A binder for this site on an RNase III domain-containing protein faces a mixed chemical problem: it must cover oily and aromatic side chains on a mostly helical surface while accommodating the acidic and basic groups beside them.

Target sequence: MAAPKKLDKDLMQEREEAWVGDAVLALYMRKLILNEQGRMDGEMFVRCTSNDFLRNIGNATSVEALIGRIYEESGLDEAFAWMEHQLLPVFRQQEKNHQQREAQRGKRKKKR

Starting design, a minibinder of 87 residues: MKEYEKKLKKLAKLMKRSPKDKKEGSPPIPFKVAQAYFKIKRRLEEEGKISEEDKKELRKVLKKHSKTENKRLKKMIKILEEIINEN

This is the structural model for those sequences.
């Protein structure tokens, strides 16, 4: 797996861009949670920044790298708009599914 | 100045929504088209050309998005296709 020099450079650049994108994603999601929930929610934050969440869009590193590239080229407002358009619907569905799973657990616990 | 550089500058402006675009409710550029733009930009800046393997993948992505009523996206796709065909 000694990748060509060009492929190694591409992967490193993508990782560096994703490092920036991770921070931009985290900022967006924390502000979203505070705005909608009225409080911090660490578990929700982990769910909406997880690799599993991002994989609904594409490779997790690639999604973060794109966020980072949009931020660097077009600014924070455009990166936020992108996430609002592309990630928010997925987040809504994931949280709805999560609520349904928690409600089912609550029903089983009543049999005490 | 290389011919593709003018087109890349135009694309960079299209990546950012103008005040008019925001007023009209224009969405941001889709994930796959934005990825295609950044890949093309990097290949040109580093190598001055785009491999035939990359062109094949990129054309497929652009074709999937080409039937759009969004004028901004349509313009971006047209410019990206021109760059692919010329480089």
């Amino acid at each position: 797996m000694a990748a060509p020099k060009k492929l190694d450079k591409d992967l490193m650049q993508e990782r560096e861009e994703a490092w920036v994108g991770d921070a931009v994603l985290a900022l967006y999601m924390r502000k979203l949670i505070l705005n909608e929930q009225g409080r911090m929610d660490g578990e929700m934050f982990v769910r909406c920044t997880s690799n599993d969440f991002l994989r609904n869009i594409g490779n997790a590193t690639s999604v973060e790298a794109l966020i980072g590239r949009i931020y660097e080229e077009s600014g924070l407002d455009e990166a936020f708009a992108w996430m609002e358009h592309q990630l928010l619907p997925v987040f809504r569905q994931q949280e709805k599914n999560h609520q349904q799973r928690e409600a089912q657990r609550g029903k089983r616990k009543k049999k005490r | 100045m290389k011919e593709y550089e003018k087109k890349l500058k135009k694309l960079a402006k299209l990546m950012k929504r103008s005040p008019k675009d925001k007023k009209e409710g224009s969405p941001p550029i889709p994930f796959k088209v934005a990825q295609a733009y950044f890949k093309i930009k990097r290949r040109l800046e580093e190598e001055g050309k785009i491999s035939e393997e990359d062109k094949k993948e990129l054309r497929k992505v652009l074709k999937k998005h080409s039937k759009t009523e969004n004028k901004r996206l349509k313009k971006m796709i047209k410019i990206l296709e021109e760059i692919i065909n010329e480089n």

All structures, and all gains or losses in binding, are computed rather than measured. Each step makes its replacements in the binder, starting from the best design so far.

Do P to I at position 28 and K to E at position 41 strengthen binding?

Result: No, predicted binding gets far weaker. Loop residue P28 rests against the target's A81, W82 and H85, while K41 in helix 3 forms a salt bridge with target E73. The variant cannot be placed reliably, but glutamate would plausibly turn that attraction into repulsion.

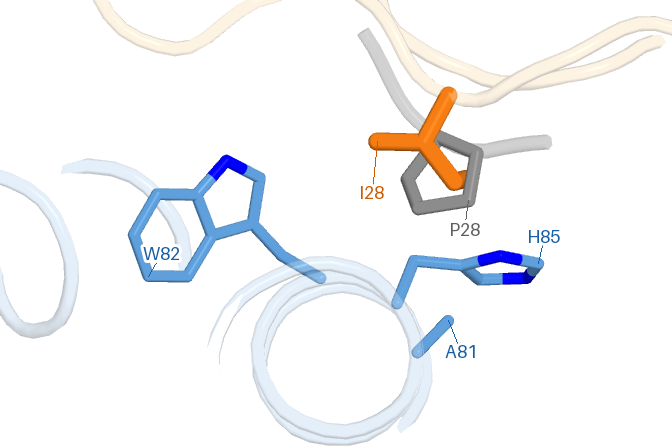
P to I at position 28 near target A81, W82 and H85, with the old side chain gray, the new one orange and target residues blue. In every panel, a dashed line is a polar contact in that particular model; the text follows the consensus of the predictions, so the two can differ.

Are A to T at position 12, K to Q at 16 and P to L at 27 likely to improve, impair or maintain binding?

Result: They are predicted to maintain it, and are not kept. T12 and Q16 turn glancing contacts with target E73 and S74, respectively, into closer ones, and L27 meets target H85 as proline does. Binder R43 stops packing against target K6.

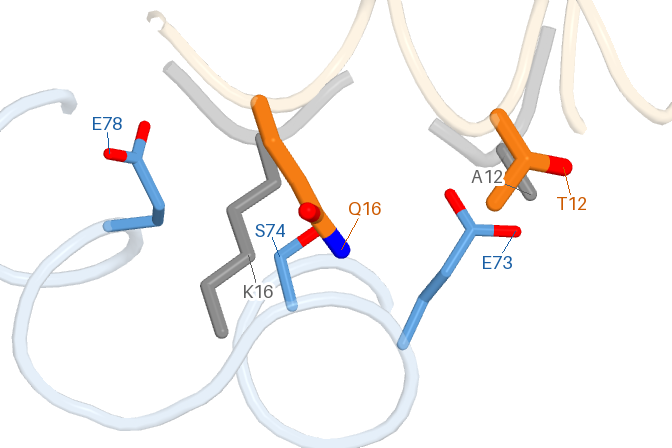
K to Q at position 16 and A to T at 12, with target E73, S74 and E78.

Do P to R at position 27 and V to I at 33 weaken the interaction?

Result: No, the modelled interaction is essentially unaffected, and the starting design stays. R27 adds a hydrogen bond to target H85, while position 33 makes no lasting contact. Losses elsewhere may offset the gain: binder R43's packing against target K6 and binder E46's hydrogen bond to target Q13.

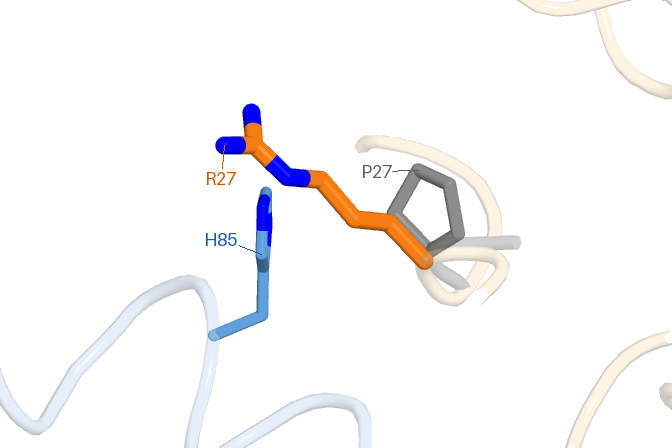
P to R at position 27, with target H85.

Would K to S at position 16, P to D at 27 and R to K at 42 tend to improve or spoil binding?

Result: They tend to spoil predicted binding. Binder R42 hydrogen-bonds to target Q13, which lysine may do less well, and D27 adds an acid where proline lies against target H85. With no dependable model of the complex, the cause stays open.

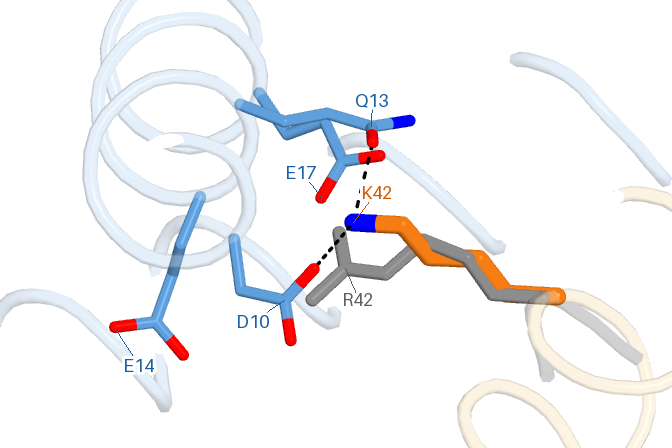
R to K at position 42, with target D10, Q13, E14 and E17.

Do P to L at position 28 and R to Q at 43 give the target a stronger partner?

Result: No, a weaker one is predicted, and its placement is uncertain. Glutamine cannot keep binder R43's salt bridge to target D10, and leucine may loosen a loop that proline stiffens against target W82 and H85.

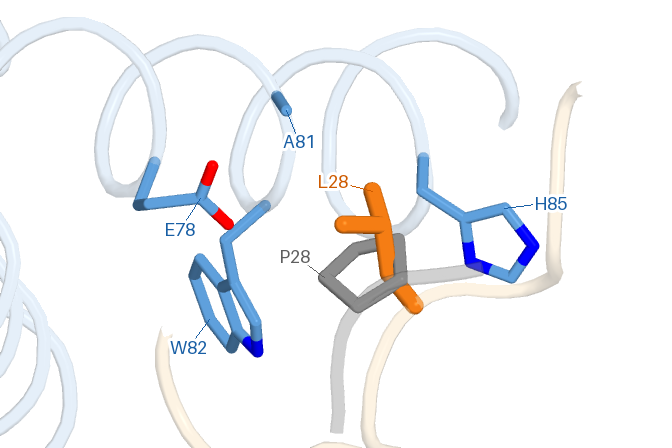
P to L at position 28, with target E78, A81, W82 and H85.

With P to S at position 30 and D to E at 54, which way does binding move?

Result: Upward: computed binding improves, and both replacements are carried forward. The contacts do not explain why. S30 only grazes target W82 and Q86, as proline does, and E54 in helix 4 brings a like charge near target D10.

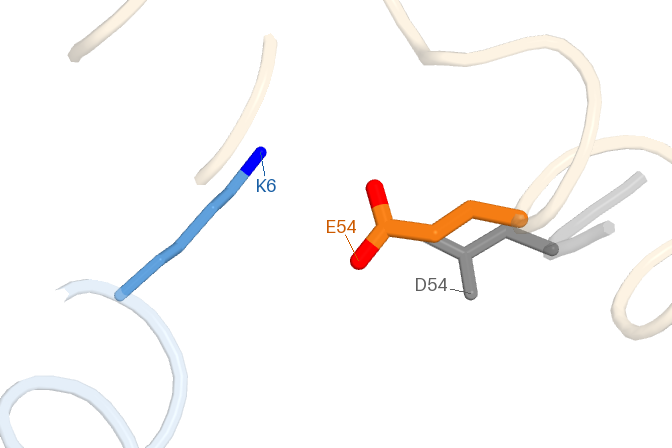
D to E at position 54, with target K6.

Do M to R at position 15, P to Q at 28 and F to L at 31 strengthen binding?

Result: No, predicted binding gets weaker. M15 is peripheral, but P28 lies against target W82 and H85, and F31 covers target I57, S62, V63, L66 and W82. Leucine may cover this largely oily patch less fully, though no reliable bound structure confirms it.

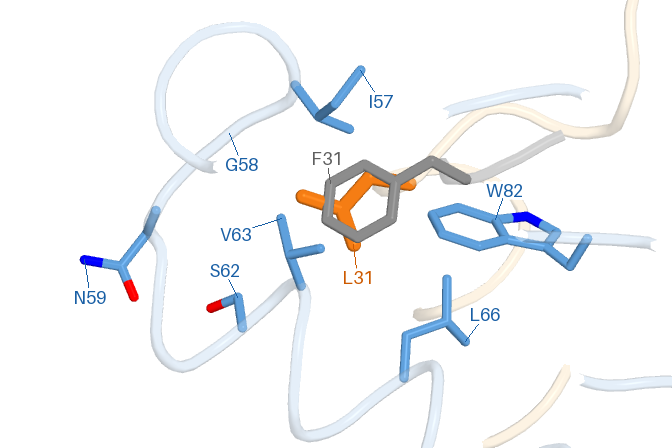
F to L at position 31, with target I57, V63, L66, W82 and their neighbours.

Are Y to Q at position 37 and E to K at 47 likely to improve, impair or maintain binding?

Result: They are predicted to impair it greatly. Y37 leans on target E73 and hydrogen-bonds to it, while E47 pairs with target K6. The variant's position is unresolved, but it gives up a ring and would probably set lysine against lysine.

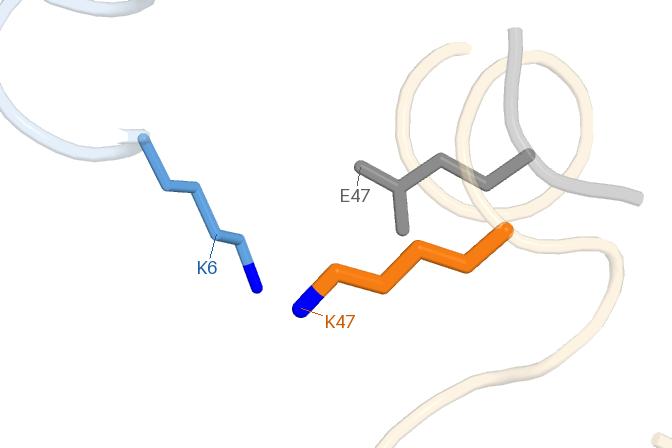
E to K at position 47, with target K6.

Do I to V at position 29 and F to I at 38 weaken the interaction?

Result: Yes, the modelled interaction weakens. V29 keeps the hydrogen bond to target W82, which uses the binder's backbone. F38 spans target L66, R69, I70 and E73, whereas I38 reaches only R69, suggesting that the ring's breadth matters. Binder K41 also loses its salt bridge, and binder R17 its backbone hydrogen bond to target E78.

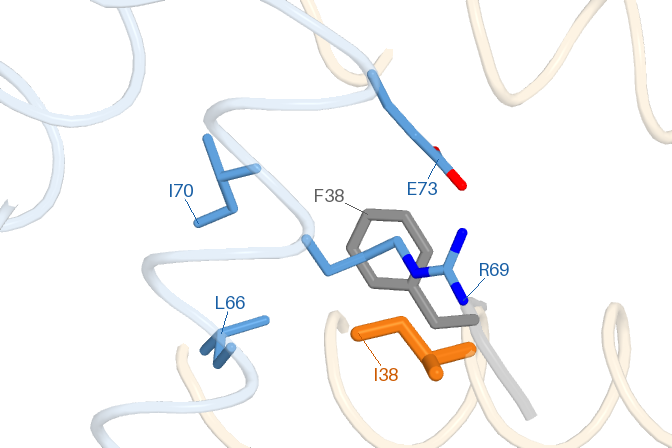
F to I at position 38, with target L66, R69, I70 and E73.

Would K to N at position 16 and R to Y at 43 tend to improve or spoil binding?

Result: They tend to spoil computed binding. Position 16 shifts from target E78 to S74, and Y43 gives up arginine's contacts, including the salt bridge to target D10. Binder E46 also loses its hydrogen bond. A new bridge from binder K22 to target E78 apparently cannot compensate.

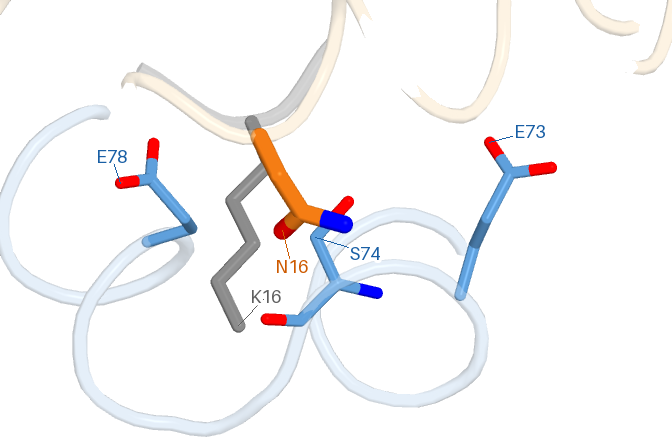
K to N at position 16, with target E73, S74 and E78.

Do F to H at position 31 and I to L at 83 give the target a stronger partner?

Result: Yes, a stronger partner is predicted, and both replacements are kept. H31 holds a ring against target I57, L66 and W82 but no longer reaches S62 or V63. Position 83 in helix 5 stays off the interface, so the contacts leave the gain unexplained.

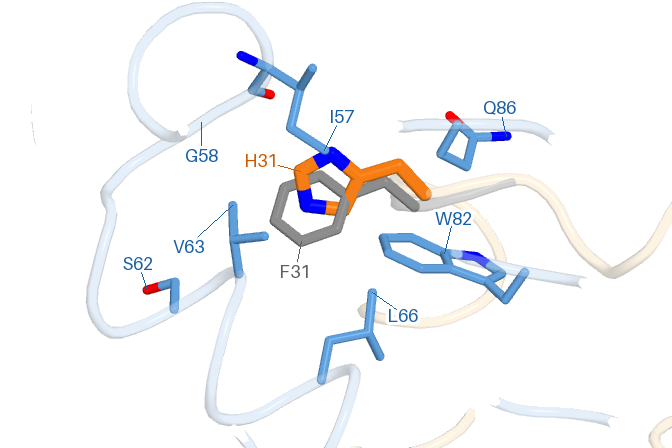
F to H at position 31, with target I57, S62, V63, L66, W82 and their neighbours.

With F to Y at position 38 and R to Y at 42, which way does binding move?

Result: Downward: predicted binding deteriorates sharply. Y38 gains hydrogen bonds to the target's R69 backbone and E73 but leaves I70. Y42 loses arginine's salt bridge to target E17 and hydrogen bond to target Q13, and binder E46 loses its bond to Q13 too. New hydrogen bonds need not repay a disrupted polar network.

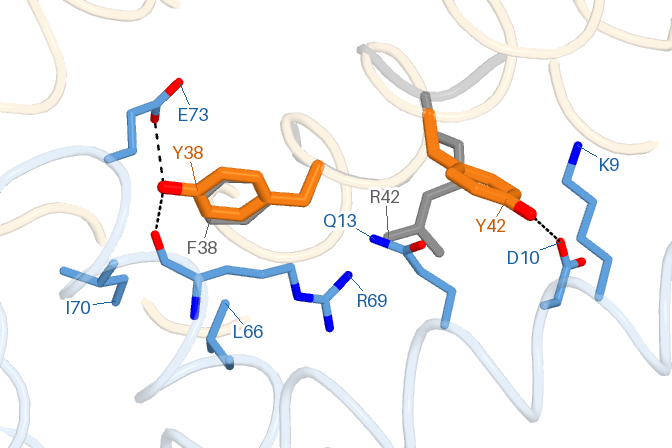
F to Y at position 38 and R to Y at 42, with target residues including Q13, R69, I70 and E73.

Do K to A at position 22, P to D at 28 and Y to R at 37 strengthen binding?

Result: No, computed binding gets far weaker. R37 trades tyrosine's contacts with target E73 for a salt bridge, and A22 sheds only a marginal contact. Binder D28, I29 and H31 all lose their hold on target W82, a plausible cause even though binder M15 now touches it.

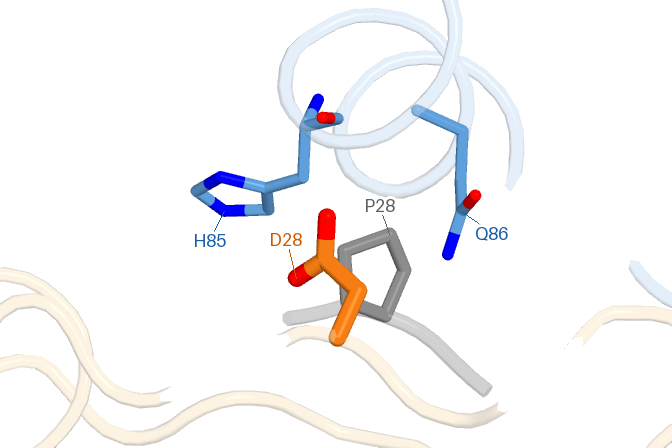
P to D at position 28, with target H85 and Q86 and the old binder laid onto the new pose.

Are F to E at position 38 and R to Y at 42 likely to improve, impair or maintain binding?

Result: They are expected to impair it severely. No trustworthy complex emerges, but glutamate would put a charge where phenylalanine covers target L66 and I70, close to the target's acidic E73. Tyrosine again removes the positive charge at binder position 42, so either replacement could be responsible.

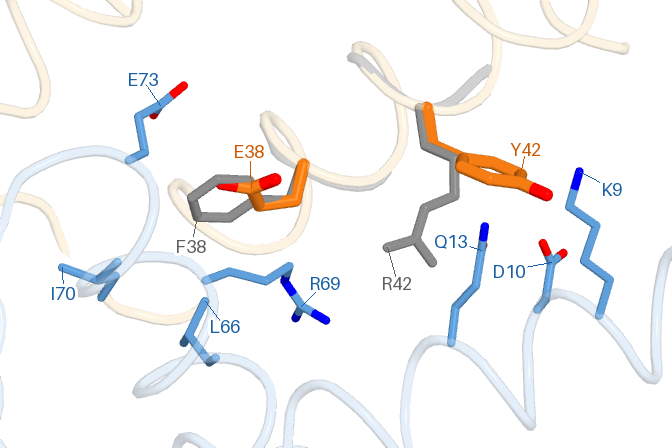
F to E at position 38 and R to Y at 42, laid onto the earlier design's pose, with target residues including Q13, L66, I70 and E73.

Do Y to W at position 4, H to Y at 31 and E to K at 45 weaken the interaction?

Result: No, the modelled interaction tightens, and all three are carried forward. Y31 keeps histidine's contacts and adds target G58 and V63. Broader coverage is a reasonable explanation, though W4 and K45, which have no steady contact with the target, could contribute indirectly.

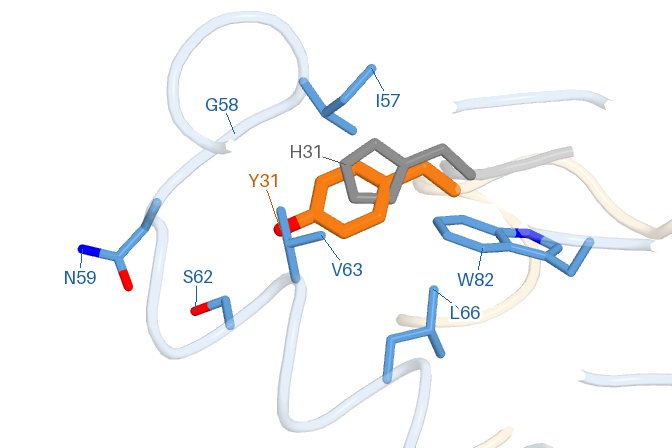
H to Y at position 31, with target I57, G58, V63, L66, W82 and their neighbours.

Would K to Y at position 22, F to Y at 38 and R to E at 43 tend to improve or spoil binding?

Result: They tend to spoil predicted binding badly. Y22 gains contacts with target E78 and A81, while Y38 again exchanges contact with target I70 for hydrogen bonds. E43 pairs with target K6 but faces a like charge in target D10, arginine's former partner. That repulsion and the lost packing may outweigh the gains.

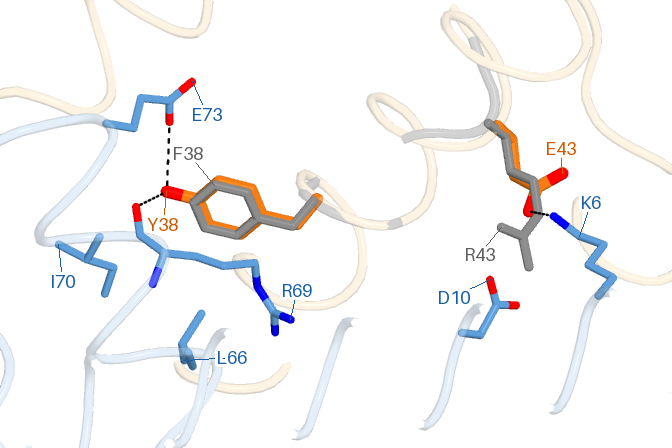
F to Y at position 38 and R to E at 43, with target K6, D10, L66, R69, I70 and E73.

The best design overall is predicted to bind far better than the start. It carries Y to W at position 4, P to S at 30, F to Y at 31, E to K at 45, D to E at 54 and I to L at 83.

Final sequence: MKEWEKKLKKLAKLMKRSPKDKKEGSPPISYKVAQAYFKIKRRLKEEGKISEEEKKELRKVLKKHSKTENKRLKKMIKILEELINEN

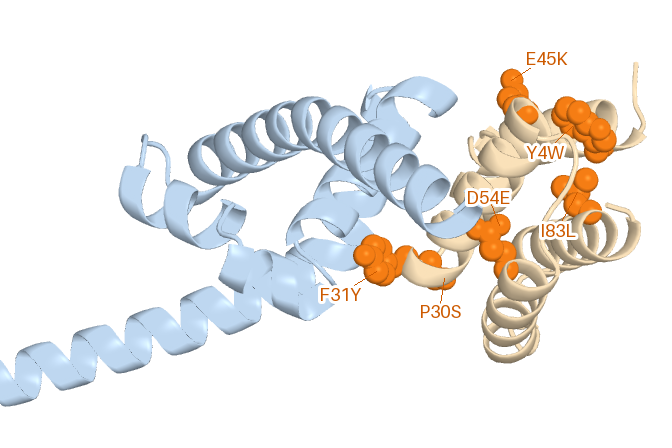
The final complex, with the target pale blue, the binder pale orange and side chains that differ from the start as orange spheres.

The predictions favor a binder whose helix 3 lays rings over the target's oily patches: tyrosine at position 31 against target I57, V63, L66 and W82, with histidine also accommodated, and phenylalanine at 38 against target L66 and I70. In the preceding loop, they favor P28 beside target W82 and H85, and a backbone hydrogen bond from position 29 to W82.

Around this core, the favored design matches polar partners: binder Y37 and K41 with target E73, binder R17 with target E78, binder R42 and R43 with the target's D10, Q13 and E17 cluster, and binder E46 and E47 with target K9 and K6. Since every step combines replacements, single-position preferences remain inferences. With that caution, the predictions argue against replacing P28, removing the rings at 31, 37 or 38, adding a hydroxyl at 38, and neutralizing or reversing the paired charges along helix 3.